Scientist: The target is a YdhG-like domain-containing protein from Flavobacteriales, and the sequence may be one domain of it. Target sequence: MNLESVIEKRGEHCAEELRFTRNLILSSHLGINESIKYGLPFFSLKRIMAYMDVQKGKPIVAFMNGTKFGELSKELDFTGRKRVGHFSLANLNEKRHEILCALIDVAIEYDLGNH
The binder is a minibinder of 67 residues. Starting binder sequence: MTIQEFIREQVREIPPEKRKIIPRANGLAARKLGRLSVDADDLYRALEELAAGDPELLAIIRRVYRQ

Backbone model:
Amino acid sequence: MNLESVIEKRGEHCAEELRFTRNLILSSHLGINESIKYGLPFFSLKRIMAYMDVQKGKPIVAFMNGTKFGELSKELDFTGRKRVGHFSLANLNEKRHEILCALIDVAIEYDLGNH
Amino acid sequence: MTIQEFIREQVREIPPEKRKIIPRANGLAARKLGRLSVDADDLYRALEELAAGDPELLAIIRRVYRQ
């Protein structure tokens, strides 16, 4: 199963957002590996750092250690979760694109650090 | 070449300290197009624009694109 299969099953109407975000994640570090777990696209370096999903028809990226991102943690939704933070991929304007890139960067830094 | 293949080769070839040009170029391409569906040609043109003042980086970008 690959990203295209996940898009077909979960939200072809979100396809552009999911593909764009996948490309951003993969462009941010050579060592990032993509895999499918629980029918969702997961991204890992030393550990799983993020996954993508479609929830209530809306695309999201989830950061496994989102509470650990300092001030950037404020950009994430932790409702019902202790550590995993969601970032909406809806309406990715220039500012939200910059925030998303910053979140990806700090997630990589966290993964590569001692924890 | 698909955009994923192009991205992977650019990440491999661009020095780590300059690699952030790639996500920046994705954003620039999307803004110019008014949509998120960016292909390898779109990304290339954005990379070329962002690298205009760096001949060595530009040479890498062009070499990868023309493989």
Where on the target does it sit?

Colleague: It sits against two helical stretches of the target, one running from about E16 to S28 and the other from E94 to D105, with loop residues such as L30 beside them. The patch is mixed: acidic at E16, E17, E94 and D105, greasy at F20, L24 and L30, polar at N23 and S27. Binder helix 1 lays I7 and V11 over target N23, S27 and L30. Binder helix 2 brings K20 to D105, R31 to E94, and I22, N26 and A30 to the surface between. The loop after it places L36 and S37 by E16. All of this is modelled, and whether a substitution helps, hurts or leaves binding unchanged is likewise a computed judgement, not a measured one.

Scientist: The first step is L36F. In the binder's loop, L36 rests on target E16, E17 and F20. What does phenylalanine do there?

Colleague: The predicted effect is strongly negative, so the starting design remains the incumbent. F36 yields no pose reliable enough to read contacts from. The larger, aromatic side chain may simply not fit where leucine does, but that is an inference.

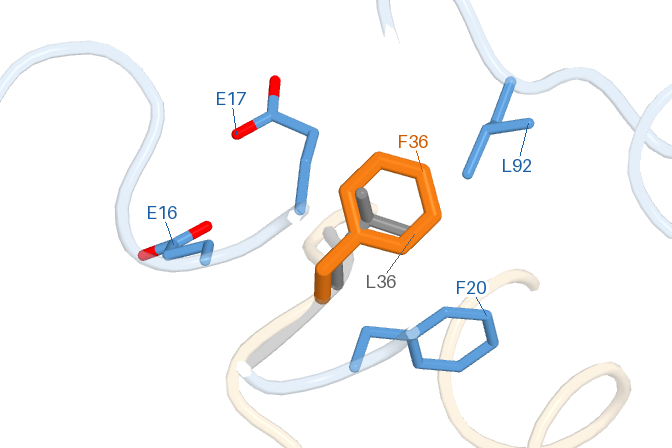
Close-up of L36F, with the old side chain gray, the new one orange, and target residues E16, E17, F20 and L92 blue. Here and below, any dashes link polar atoms that lie close in one sampled model; the text counts only contacts that most of the models share.

Scientist: Next is Q4E, on binder helix 1. Q4 hydrogen-bonds to target N23. How does the acid compare?

Colleague: It ranks better than the incumbent and is carried forward. The contacts look thinner, since E4 only grazes target R22 and N23 and the hydrogen bond is gone. A plausible reason is charge: a negative side chain near the positive R22 should be favorable even without close contact.

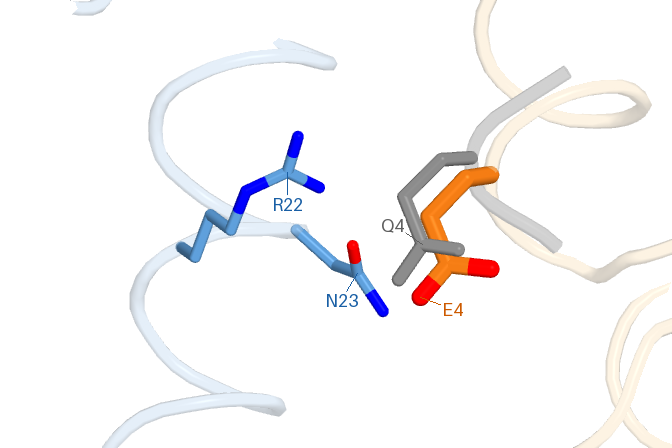
Close-up of Q4E beside target residues R22 and N23.

Scientist: With E4 in place, the next step is R31M. Binder R31, on helix 2, lies along target E94 and forms a salt bridge with it.

Colleague: This one ranks worse, and R31 stays. M31 still lies against E94, but the salt bridge is lost. Methionine carries no charge to answer an acidic residue, which probably accounts for the drop.

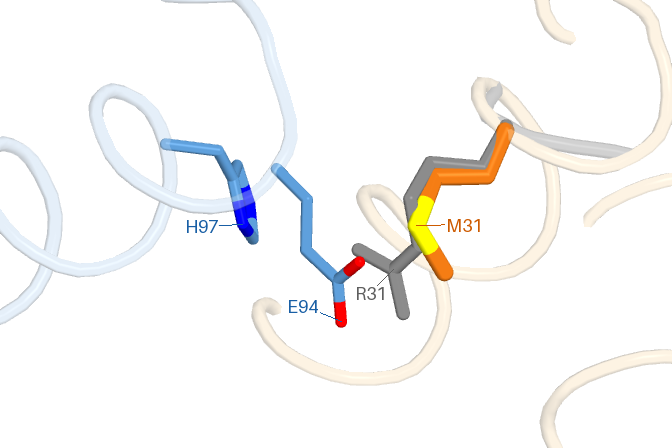
Close-up of R31M, with target residues E94 and H97.

Scientist: Then L36I, in the loop position that touches target E16, E17 and F20. Isoleucine is as greasy as leucine and about the same size. Does it substitute well?

Colleague: No, it ranks far worse and is dropped. There is again no trustworthy pose, so the contacts can't say why. Since size and greasiness barely change, the likely culprit is shape: isoleucine branches closer to the backbone.

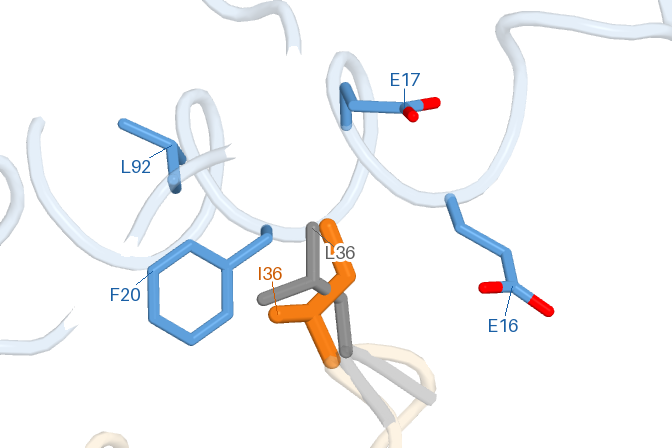
Close-up of L36I, with target residues E16, E17, F20 and L92.

Scientist: The next substitution is R24G on binder helix 2. R24 has no lasting contact with the target. What does the prediction say?

Colleague: The predicted effect is strongly negative, and R24 is kept. No dependable pose comes out, and R24 had no contact to lose, so the interface doesn't explain the result. Glycine tends to loosen helices, which might matter here, but nothing in the model confirms it.

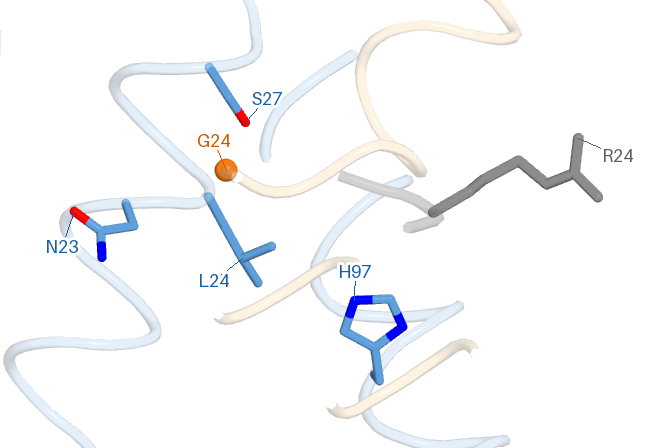
Close-up of R24G, the variant laid onto the earlier design's pose, with target residues N23, L24, S27 and H97.

Scientist: Now Q10L, on binder helix 1. Q10 also lacks a steady contact with the target. What follows when it becomes leucine?

Colleague: It ranks better, so the incumbent now carries both Q4E and Q10L. L10 doesn't touch the target either. The one recorded gain is elsewhere, a hydrogen bond from binder S37 to target E16, and how a change at position 10 would bring that about is unclear. The contacts leave this improvement largely unexplained.

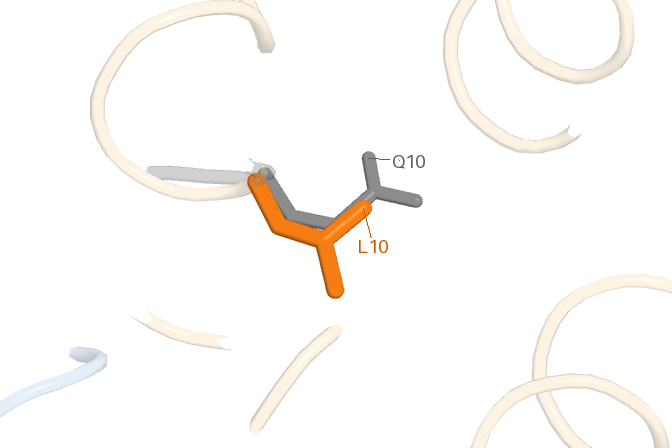
Close-up of Q10L, where no target residue is close enough to be drawn.

Scientist: Back in the loop, the step is L36R. The leucine still rests on target E16, E17 and F20, and arginine would put a positive charge beside two acids.

Colleague: Even so, it ranks far worse, and L36 stays. R36 lies against E16, F20 and L92, and its side chain hydrogen-bonds to the backbone of L92. No salt bridge with either acid appears. Perhaps a charged, polar side chain pays too much for sitting next to greasy F20 and L92.

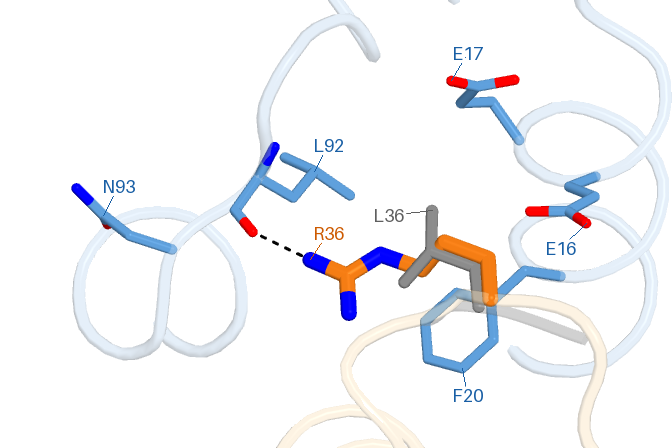
Close-up of L36R, with target residues E16, E17, F20, L92 and N93.

Scientist: The next substitution is E4M, at the position that changed earlier. E4 only grazes target R22 and N23.

Colleague: The prediction turns sharply negative, and E4 is retained. M4 actually gains contact, lying against R22, N23 and L26. More touching doesn't mean a better rank here. The loss of negative charge near R22 is the likeliest reason, in keeping with the glutamate ranking above glutamine.

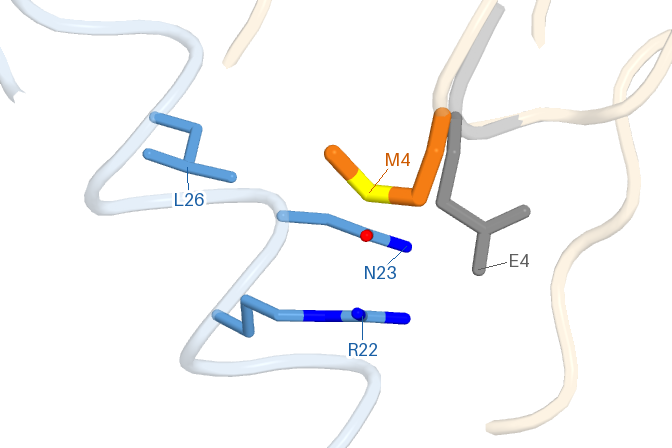
Close-up of E4M, with target residues R22, N23 and L26.

Scientist: What about G27A? G27 is on binder helix 2 and just brushes target F20 and H97. Alanine adds a single methyl group.

Colleague: That small addition ranks far worse, so the glycine remains. A27 presses on H97, while P23 loses its backbone hydrogen bond to H97 and R31 no longer lies against E94. My inference is that there is little spare room at this spot, and a side chain here disturbs its neighbours.

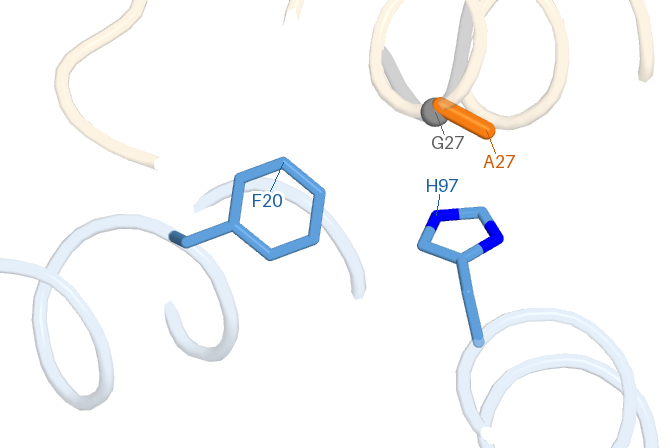
Close-up of G27A, with target residues F20 and H97.

Scientist: Then L36A, which trims the loop leucine that covers target E16, E17 and F20.

Colleague: It ranks far worse, and leucine holds its place. The model gives no pose firm enough to interpret. Alanine is probably too small to cover the greasy surface that leucine covers.

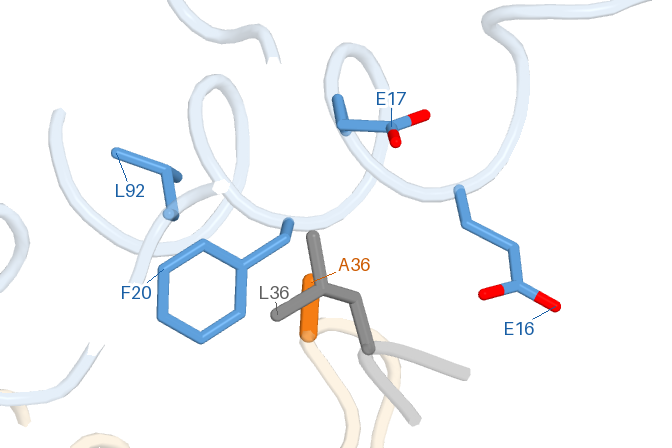
Close-up of L36A, with target residues E16, E17, F20 and L92.

Scientist: Next, R31F. R31 has its salt bridge with target E94, and phenylalanine would give that up for an aromatic ring.

Colleague: The two rank about level, so the incumbent is left as it is. F31 spreads over target L92, N93, E94 and H97. Broad aromatic contact may make up for the missing charge pair, something the slimmer methionine didn't manage.

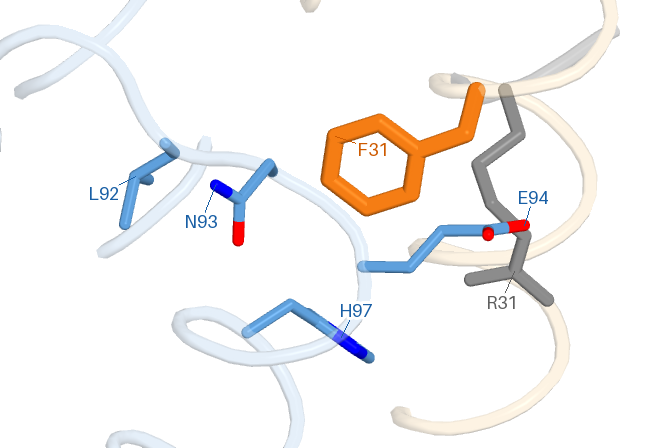
Close-up of R31F, with target residues L92, N93, E94 and H97.

Scientist: The following step is P23R, near the start of binder helix 2. P23 offers target H97 a hydrogen bond from its backbone. What does arginine bring?

Colleague: The predicted effect is positive, and P23R joins Q4E and Q10L in the incumbent. R23 keeps the backbone hydrogen bond to H97. Its side chain lies against L24 and C101, hydrogen-bonds to S28 and to the backbone of C101, and forms a salt bridge with D105. Elsewhere, the backbone of binder L36 gains a hydrogen bond to E16, while N26 loses its contact with L24. A polar side chain seems to suit this spot better than proline, though how much each contact adds can't be told from this step.

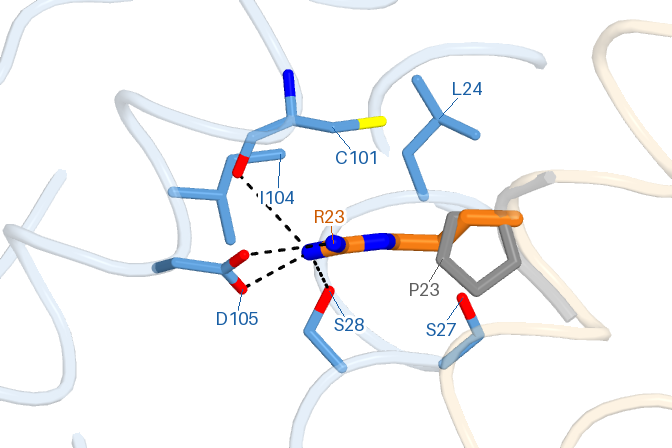
Close-up of P23R, with target residues L24, S27, S28, C101, I104 and D105.

Scientist: Now G27H. The glycine still just brushes target F20 and H97, and histidine is much larger than alanine.

Colleague: It ranks worse, and G27 survives. H27 lies against E94 and H97, but K20 loses its salt bridge with D105, and R23 loses its hydrogen bonds to H97 and to the backbone of C101. As with alanine, the new side chain seems to cost more around it than it earns.

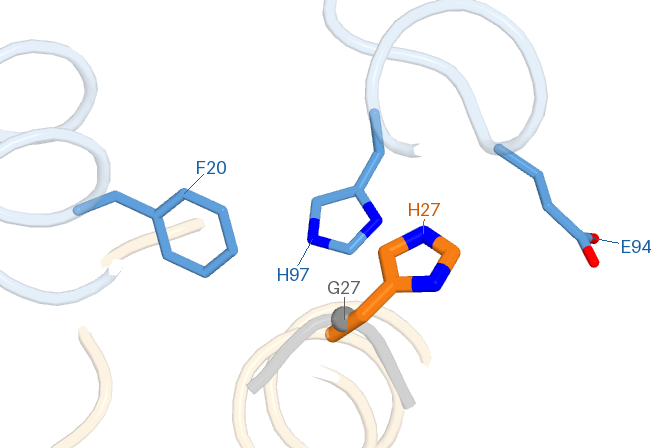
Close-up of G27H, with target residues F20, E94 and H97.

Scientist: K20R is next. On binder helix 2, K20 forms a salt bridge with target D105.

Colleague: There is no real change in rank, so K20 stays. R20 makes the same salt bridge. Positive charge appears to be what counts here, and both residues supply it.

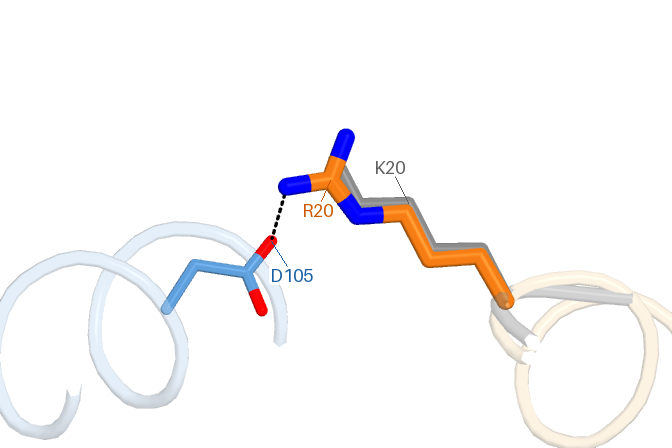
Close-up of K20R, with target residue D105.

Scientist: The next substitution is V38W, in the binder's loop, where V38 sits on target F20. Tryptophan would set one aromatic against another.

Colleague: It ranks far worse and is not kept. W38 does still lie on F20, and E4 gains a salt bridge with R22. Against that, K20 loses its salt bridge with D105, R23 its backbone hydrogen bond to H97, and N26 its contact with F20. The sheer bulk of tryptophan probably shifts the binder out of place.

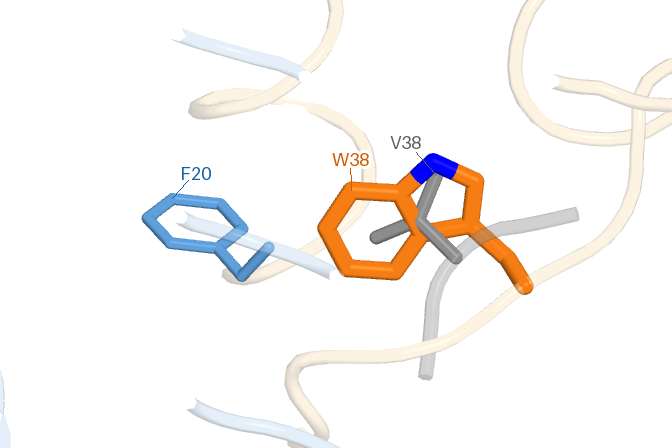
Close-up of V38W, with target residue F20.

Scientist: L36F comes up once more, now with E4, L10 and R23 present. L36 touches target E16, E17, F20 and L92, and its backbone hydrogen-bonds to E16.

Colleague: It ranks worse here too, though not by the wide margin seen on the starting design. This time the pose is readable: F36 keeps every one of those contacts, but S37 loses its hydrogen bond to E16. The extra bulk may be nudging the loop.

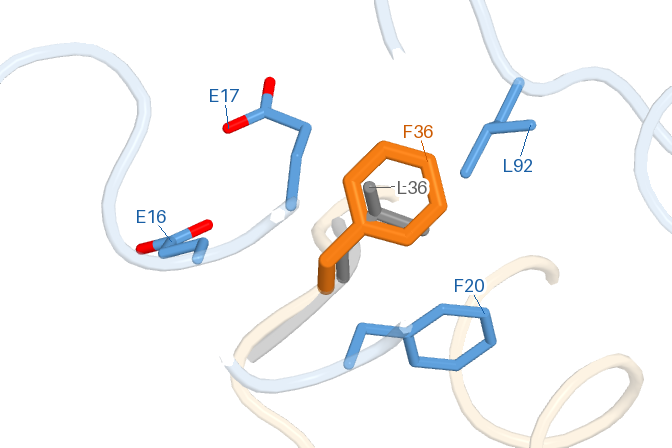
Close-up of L36F, with target residues E16, E17, F20 and L92.

Scientist: And R23S? R23 has that whole set of contacts with target L24, S28, H97, C101 and D105.

Colleague: Surprisingly little happens: the two rank about the same, and R23 is kept. S23 hydrogen-bonds to S27 and keeps the backbone hydrogen bond to H97. E4 gains a salt bridge with R22, N26 regains L24, and S37 loses its hydrogen bond to E16. Arginine's longer list of contacts may therefore matter less than having a polar side chain in place of proline.

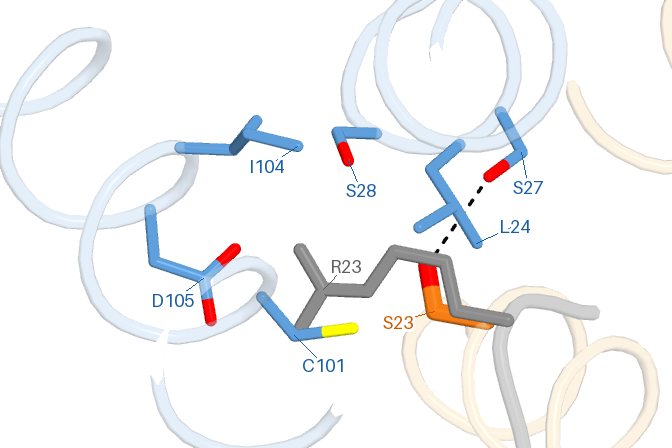
Close-up of R23S, with target residues L24, S27, S28, C101, I104 and D105.

Scientist: So which design stands at the end?

Colleague: The one carrying Q4E, Q10L and P23R, which is predicted to rank far better than the start. Final binder sequence: MTIEEFIRELVREIPPEKRKIIRRANGLAARKLGRLSVDADDLYRALEELAAGDPELLAIIRRVYRQ

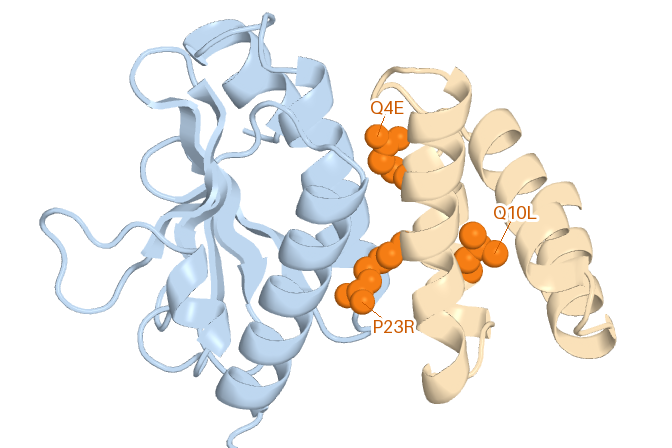
The whole final complex, target pale blue and binder pale orange, with the side chains that differ from the start as orange spheres.

Scientist: What does this target want from a binder, then?

Colleague: The predictions favor leucine at 36, against target E16, E17, F20 and L92; phenylalanine, isoleucine, alanine and arginine all rank lower. They favor an acid at 4, near R22, over glutamine or methionine. Position 20 calls for a positive charge facing D105, from lysine or arginine alike. Position 31, by E94, accepts arginine's charge or phenylalanine's broad ring, but not methionine. At 23, arginine and serine rank alike, and arginine ranks above proline.

As for what to avoid, side chains at 27 and tryptophan at 38 are disfavored, apparently because they upset neighbouring contacts. Glycine at 24 is also disfavored, and leucine at 10 preferred, for reasons the interface doesn't show. Binder I7, V11, I22, N26 and A30 also line the modelled interface, but none is varied, so their preferences remain open. The broader lesson is to match the target's charges, fit its greasy patch closely, and not to take added contact alone as a sign of better predicted binding.